# Reshaping a minibinder for 5-formyltetrahydrofolate cyclo-ligase

A tryptophan sits in a surface loop of 5-formyltetrahydrofolate cyclo-ligase from Pseudomonadota, among greasy side chains bordered by polar and charged ones. This patch was the site for a 63-residue minibinder. Every structure and outcome here was computed, and none was checked by experiment.

Target sequence: MTVSKAEFRNNMRKRRADLARAHPDFARAVAEHVAALKIADSATVGGYIAINDEADPHIILKMLTSQNCELAFPRVVAKGEPLAFHRWQPGRVMAEGAYGIPEPSKDWPLAYPKILLVPLLAFDANGHRLGYGGGYYDRTLDFLRANSTVRAIGVAYAGQEVDALPREDHDHPLDAIITENGVREFTRRTG

Starting binder: MEEQIDAIFDRVMELLDERGRGGSVTDDDKAFIRRKVRNMLEGPPWVTAERAARFIAREVENR

Predicted starting complex, target first:
């Protein structure tokens, strides 16, 4: 039985909202597994500010600053463009973006993360993910991977896993997923 | 920490009242607010309390 992509996204938004209600301590629970990600000290990590019921990586991000990692956060440049990541420095506060959403100031230094924490609606056992339909993270991975190795790590409630997601051309699957239950690495195909 | 959470929670409720939404705030919305405020306070200090409250109030309006 196949539903439209829009209907499937709506169903997954509702499931994620239920998961958020059921896991009020998720941010702490997921962070217990951060060591299993094996992120190198001083790495540049692209995070995100959790919107709505997104799985929230804020404690992971705080722990990474204790490893001297540099944190960077995304700003929407324009529809159809990659996200621009800007380096956050302690003592700096986010600008107020559209609809009150915090975002980096345009004058913060640009960053090119080697590790990207990725929000999502769903993932499967092969590392495929369902995003919100804008394609921002796939375009961003295309951009960053043109000149560097970049590891894409999904952050999710365990209950966001589904049996199978369709593959699409130019999609970038996850390299790993972290949930409140731990870390899973996905096998990448080599060409 | 609980005093800071209460202060930001109260600020979110003020913002919702100013926008005419105070009467429609459910217990589920209040739980959402407390969770979001705690998450912001437990993370790196990248937003002010006032900015966090404005963001969270906007999120509640969109629920």
């Amino acid at each position: 039985m196949t539903v439209s992509k829009a209907e499937f996204r709506n169903n997954m938004r509702k499931r994620r909202a239920d998961l958020a209600r059921a896991h009020p301590d998720f941010a702490r629970a997921v962070a217990e597994h951060v060591a299993a990600l094996k992120i190198a000290d001083s790495a540049t990590v692209g995070g995100y500010i959790a919107i709505n019921d997104e799985a929230d990586p804020h404690i992971i991000l705080k722990m990474l600053t204790s490893q001297n990692c540099e944190l960077a956060f995304p700003r929407v440049v324009a529809k159809g463009e990659p996200l621009a990541f800007h380096r956050w420095q302690p003592g700096r506060v986010m600008a107020e973006g559209a609809y009150g959403i915090p975002e980096p100031s345009k004058d913060w230094p640009l960053a090119y993360p080697k590790i990207l924490l990725v929000p999502l609606l769903a993932f499967d056992a092969n590392g495929h993910r369902l995003g919100y339909g804008g394609g921002y993270y796939d375009r961003t991975l295309d951009f960053l991977r043109a000149n560097s190795t970049v590891r894409a790590i999904g952050v999710a409630y365990a209950g966001q896993e589904v049996d199978a997601l369709p593959r699409e051309d130019h999609d970038h699957p996850l390299d790993a997923i972290i949930t409140e239950n731990g870390v899973r690495e996905f096998t990448r195909r080599t060409g | 920490m609980e005093e800071q959470i209460d202060a930001i929670f109260d600020r979110v409720m003020e913002l919702l009242d100013e926008r005419g939404r105070g009467g429609s705030v459910t217990d589920d919305d209040k739980a959402f607010i407390r969770r979001k405020v705690r998450n912001m306070l437990e993370g790196p200090p990248w937003v002010t309390a006032e900015r966090a409250a404005r963001f969270i109030a906007r999120e509640v309006e969109n629920r």

In the starting model, the binder's helix 2 ran from the target's R21 past N52 and D56 to K62. The following loop met that tryptophan, W88, and helix 3 lay over the target's I51 and P102. A script chose the replacements, applying each trial to the current lead, the best design up to that point.

## Trial 1: K36→E

The modeled complex suggested that K36→E, in helix 2, loosened binding sharply. The binder's lysine had hydrogen-bonded to the backbone of the target's A50 and N52, and the variant could not be placed reliably. Glutamate cannot donate hydrogen bonds to backbone carbonyls, which probably explains the loss.

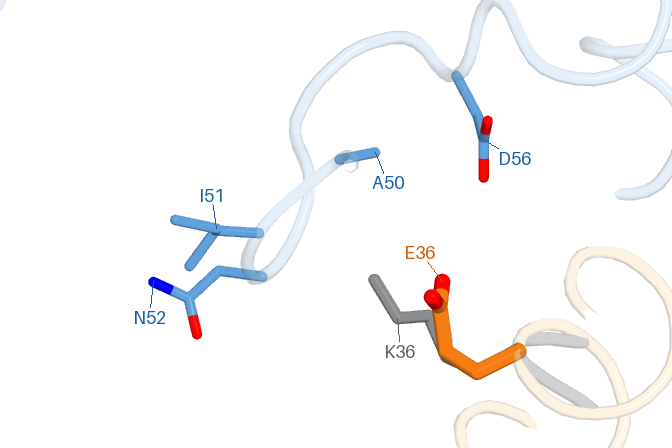
K36→E overlaid on the earlier pose, with the old side chain gray, the new one orange and the target's A50, I51, N52 and D56 blue. Dashes in these pictures mark polar contacts in a single prediction; the text counts only contacts that most of the models share.

## Trial 2: E42→K

For predicted binding, E42→K was very harmful. Near the end of helix 2, the glutamate had rested against the target's I59 and made a backbone hydrogen bond to K62. With lysine, no dependable binding arrangement emerged. A positive charge may be unwelcome so near the target's R28 and K62.

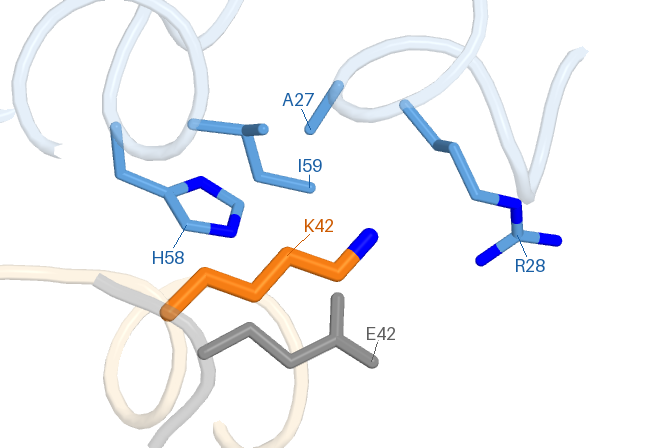
E42→K overlaid on the earlier pose, beside the target's R28, H58 and I59.

## Trial 3: D28→Y + R35→Q

Relative to the current lead, D28→Y + R35→Q weakened the predicted association. Both helix 2 residues had formed salt bridges, D28 with the target's R21 and R35 with its D53. Tyrosine merely leaned on R21, while glutamine stayed against P24 and hydrogen-bonded to its backbone but left A20. The binder's N39 and E42 also lost their backbone hydrogen bonds. Giving up the charge pairs was a plausible cost, though neither replacement was tested alone.

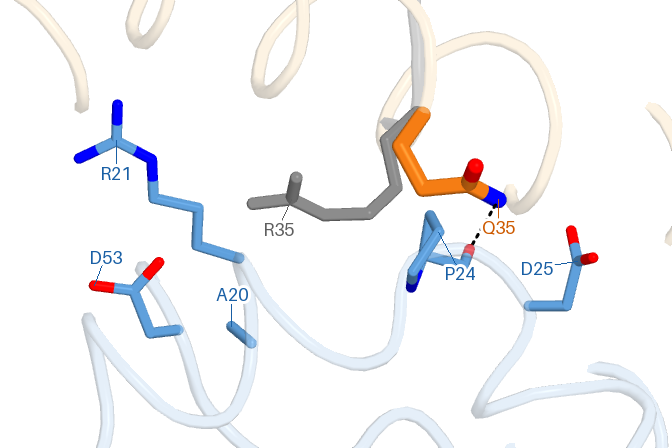
R35→Q near the target's A20, R21, P24 and D53.

## Trial 4: G43→Q

Modeling indicated that G43→Q loosened binding. This loop glycine had only grazed the target's H58 and K62. Glutamine pressed against H58, and the binder's E42 gained a hydrogen bond there, but N39 lost its backbone bond to H58 and P44 slipped off K62. The turn may depend on glycine's small size and backbone freedom.

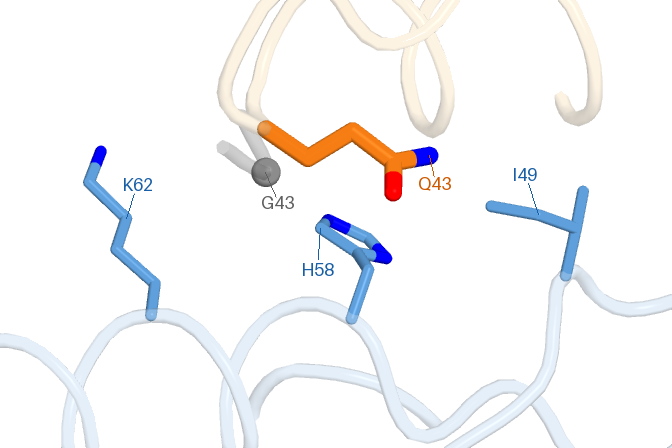
G43→Q beside the target's I49, H58 and K62.

## Trial 5: E42→R

E42→R came out as highly detrimental to predicted binding. Arginine traded the glutamate's contacts with the target's I59 and K62 for a salt bridge to D25. As with lysine, a positive side chain seemed a poor match here, even when it found an acidic partner.

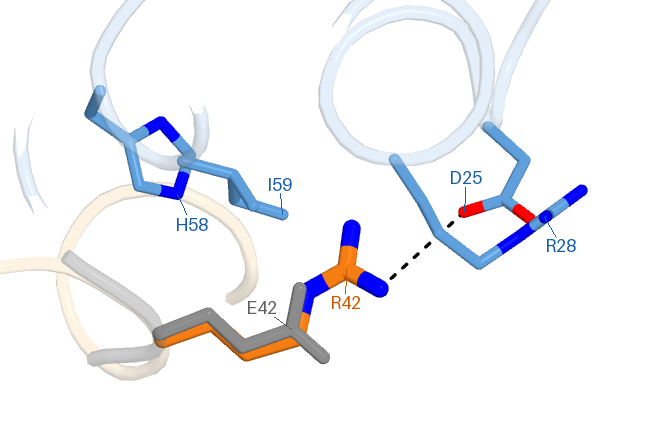
E42→R among the target's D25, R28, H58 and I59.

## Trial 6: N39→D + E42→M

Compared with the current lead, N39→D + E42→M greatly weakened the modeled association. The binder's N39, in helix 2, had nestled against the target's D56 and H58 and hydrogen-bonded with both. The variant's position was too uncertain to read contacts from. Aspartate may have repelled D56, but methionine also removed the acid at 42, and the effects could not be separated.

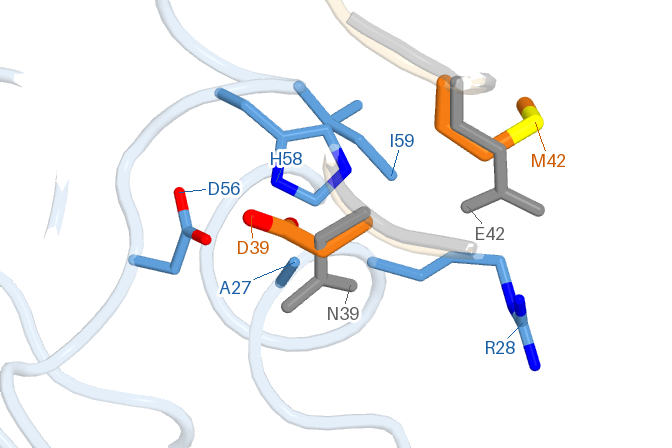
N39→D + E42→M overlaid on the earlier pose, near the target's D56, H58 and I59.

## Trial 7: F55→L

The model suggested that F55→L left binding about the same. In helix 3, phenylalanine had covered the target's I51, I101 and P102. Leucine kept I101 and P102, while the binder's E59 settled against I51 and N52, and R51 added a hydrogen bond to the A95 backbone. Neighbors apparently compensated for the smaller hydrophobe, but with no clear gain, F55 stayed.

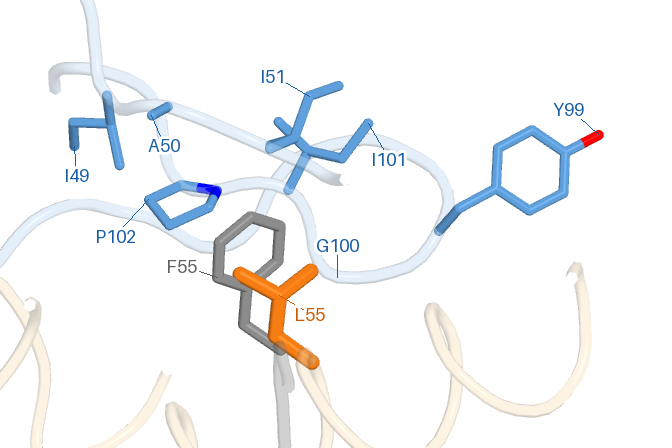
F55→L facing the target's I51, I101 and P102.

## Trial 8: P44→F

For computed binding, P44→F was harmful. The loop proline had touched the target's K62 and W88, and phenylalanine reached L61, F73 and W88. However, the binder's W46 lost W88, and V47 lost M94 and P102. Despite new contacts from R58 to the target's E96 and G100, the bulky ring seemed to cost more by displacing its neighbors than it earned.

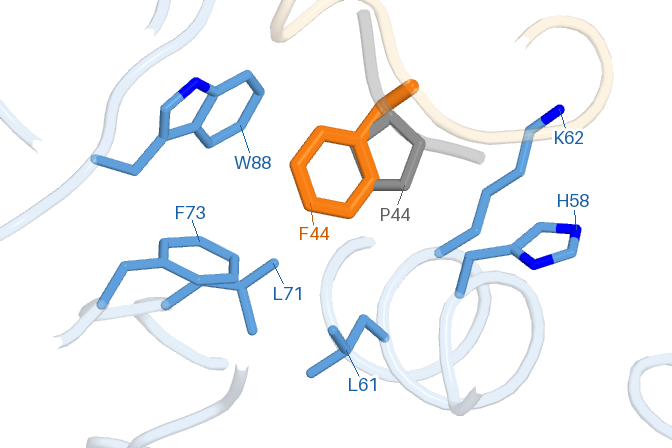
P44→F among the target's L61, K62, F73 and W88.

## Trial 9: R51→K + F55→M

Against the current lead, R51→K + F55→M did not appreciably alter the predicted association. In helix 3, lysine preserved arginine's hydrogen bond to the target's M94 backbone but lost E96, salt bridge included. Methionine retained only P102. Added packing from the binder's D28 and E59 may have offset these losses. The pair was not kept, but it suggested that the salt bridge from position 51 was dispensable.

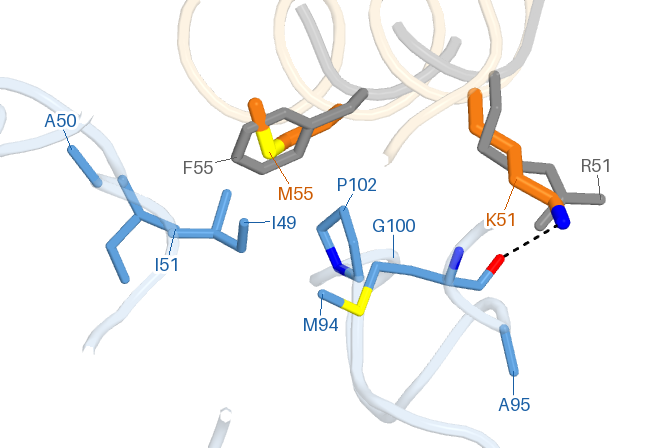
R51→K + F55→M near the target's I51, M94 and P102.

## Trial 10: D28→T + G43→P

The prediction for D28→T + G43→P was much looser binding, with no trustworthy placement on the target. Threonine removed the charge that had paired with the target's R21, and proline restricted the backbone where glycine had skirted H58 and K62. Either could have been responsible.

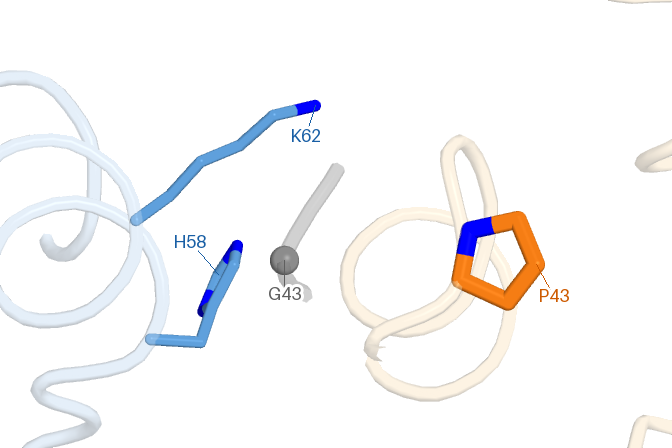
G43→P overlaid on the earlier pose, beside the target's H58 and K62.

## Trial 11: F32→H + K36→D

F32→H + K36→D was strongly unfavorable for predicted binding. In helix 2, F32 had lain against the target's N52, beside the backbone bonds made by K36. The model could not settle where the variant sat. An acid at 36 had already fared badly alone, so this result said little about histidine.

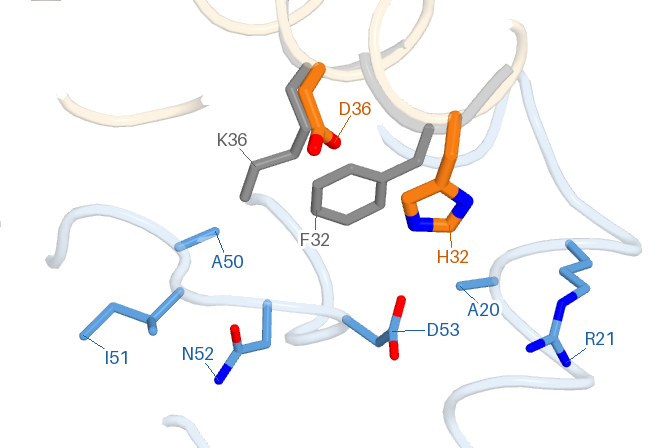
F32→H + K36→D overlaid on the earlier pose, near the target's A50, N52 and D53.

## Trial 12: N39→R + P44→Q

Relative to the current lead, N39→R + P44→Q severely weakened the computed association and left the docking uncertain. Arginine could in principle pair with the target's D56, but may have been too long for asparagine's place beside H58. Glutamine meanwhile replaced the rigid proline against W88 with something flexible and polar, so the cause remained ambiguous.

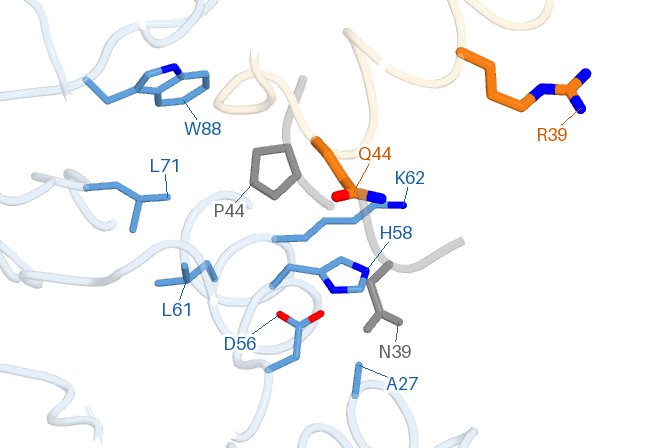
N39→R + P44→Q near the target's D56, H58, K62 and W88.

## Trial 13: F32→L + N39→D

The modeling pointed to far looser binding for F32→L + N39→D and offered no credible arrangement. Leucine removed the flat ring against the target's N52, while aspartate again put a negative charge beside D56. Both variants containing N39→D fared badly, although each carried another replacement.

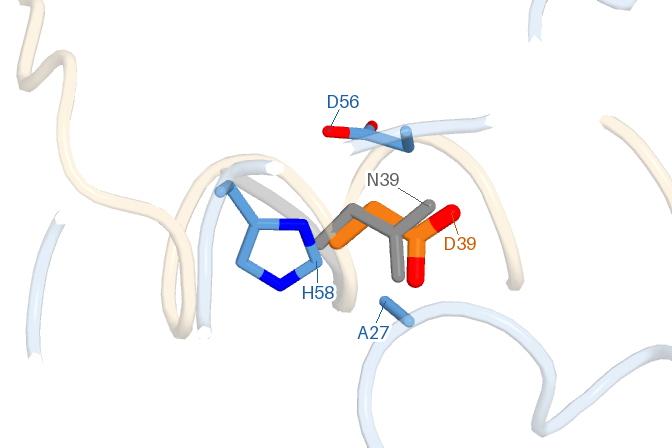
N39→D overlaid on the earlier pose, beside the target's D56 and H58.

## Trial 14: E59→R

For modeled binding, E59→R was very damaging. This helix 3 glutamate had hydrogen-bonded to the backbone of the target's N52, whereas arginine bonded to that of Y99. In helix 2, N39 lost its packing against H58 and E42 its backbone bond to K62. The N52 backbone probably needed an acceptor here, a role arginine's side chain cannot fill.

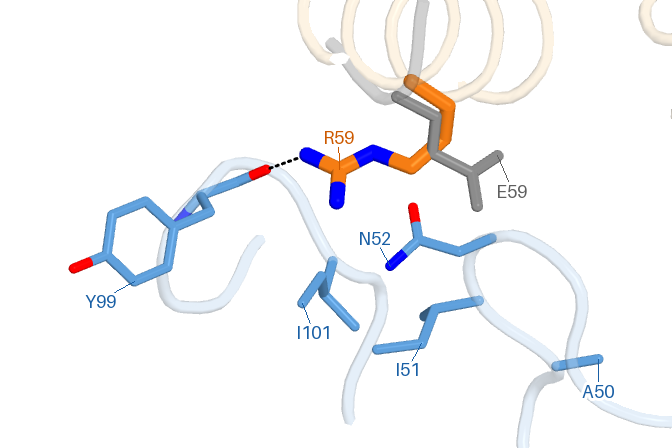
E59→R near the target's I51, N52 and Y99.

## Trial 15: N39→E

N39→E weakened the predicted association drastically compared with the current lead. Asparagine's hydrogen bonds to the target's D56 and H58 gave way to a complex too uncertain to interpret. This time position 39 changed alone. Together with the aspartate and arginine variants, the result suggested a need for a compact, neutral side chain able to donate a hydrogen bond.

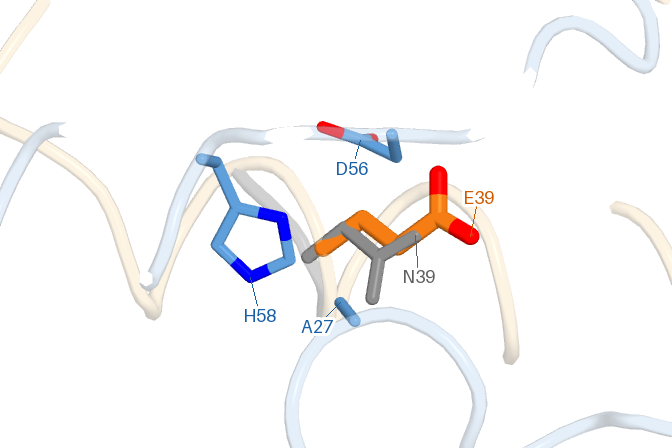
N39→E overlaid on the earlier pose, beside the target's D56 and H58.

## Trial 16: R51→L + E59→D

The modeled complex suggested that R51→L + E59→D tightened binding. Leucine gave up arginine's hydrogen bond and salt bridge and instead lay across the target's M94, A95, E96 and P102. Aspartate kept the bond to the N52 backbone and tucked against I51 and N52. Elsewhere, the binder's T48 reached V93 and R58 reached G100, while R35 lost its salt bridge and F55 left I101.

A closer fit of helix 3 may explain the gain, though neither replacement could claim it alone. Both were carried forward in the current lead.

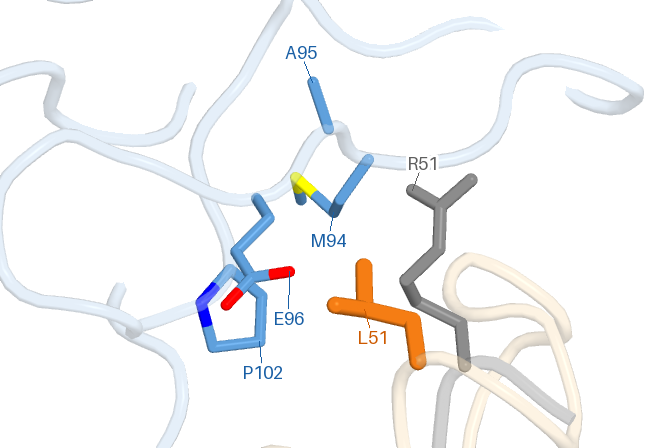
R51→L against the target's M94, A95, E96 and P102.

## Trial 17: W46→Y

For predicted binding, W46→Y was beneficial, and it was kept. The loop tryptophan had touched the target's I49, H58, L61, F73, W88 and M94. Tyrosine retained only the packing against W88 and the backbone-to-backbone hydrogen bond with M94. The binder's P44 gained L61 and L71, and E42 hydrogen-bonded to H58, while N39's backbone bond, T48's contact with V93 and L51's with M94 were lost. The smaller ring may have let the loop settle differently, but the contacts did not clearly explain the improvement.

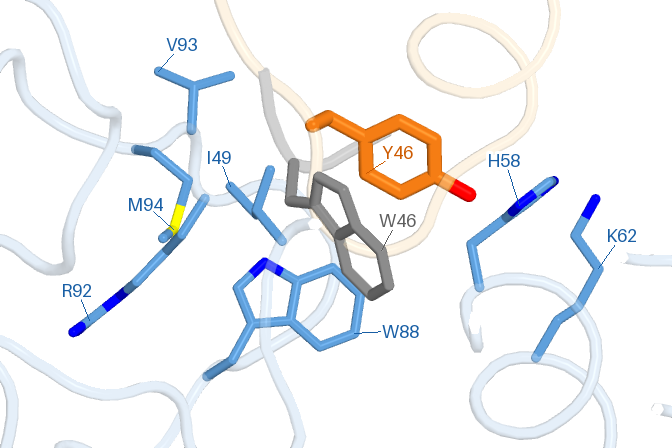
W46→Y near the target's I49, H58, W88 and M94.

## The final design

The best design overall carried W46→Y + R51→L + E59→D. It was predicted to bind far better than the start, with a confidently modeled interface.

Final binder: MEEQIDAIFDRVMELLDERGRGGSVTDDDKAFIRRKVRNMLEGPPYVTAELAARFIARDVENR

In its model, the binder's P45 covered the target's I49, F73 and M94, all formerly touched by W46, and R54 formed a salt bridge with E96.

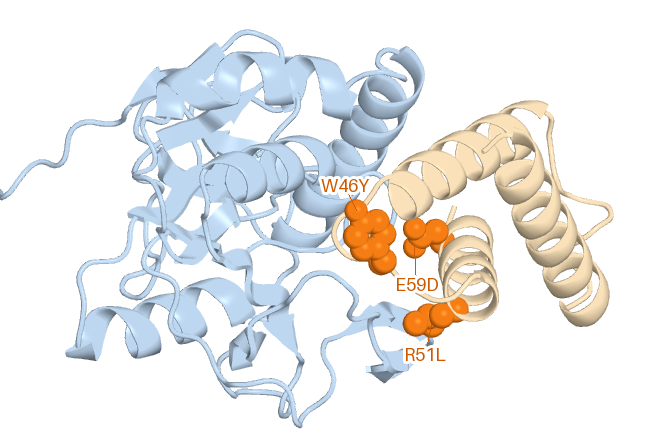
The final complex, with the target pale blue, the binder pale orange and the side chains that differ from the start as orange spheres.

## What this target wants from a binder

Along helix 2, the predictions favored precise polar partners: a donor like K36 for the target's A50 and N52 backbone, neutral N39 beside D56 and H58, and glutamate at 42 near H58 and K62. They disfavored acids at 36 and 39 and positive charges at 42. D28 against the target's R21, F32 against N52 and R35 against P24 also looked worth keeping, though they were only changed in pairs.

In the loop, the models favored glycine at 43, proline at 44 and tyrosine over tryptophan at 46, with the backbone bond to the target's M94 intact. The binder's P45 and V47 completed the hydrophobic cover. Extra bulk at 43 or 44 was predicted to hurt.

On helix 3, the predictions favored leucine at 51 together with aspartate at 59, facing the target's P102 and N52 respectively, and accepted more than one hydrophobe at 55. Arginine at 59, which abandoned the N52 backbone, was a replacement to avoid.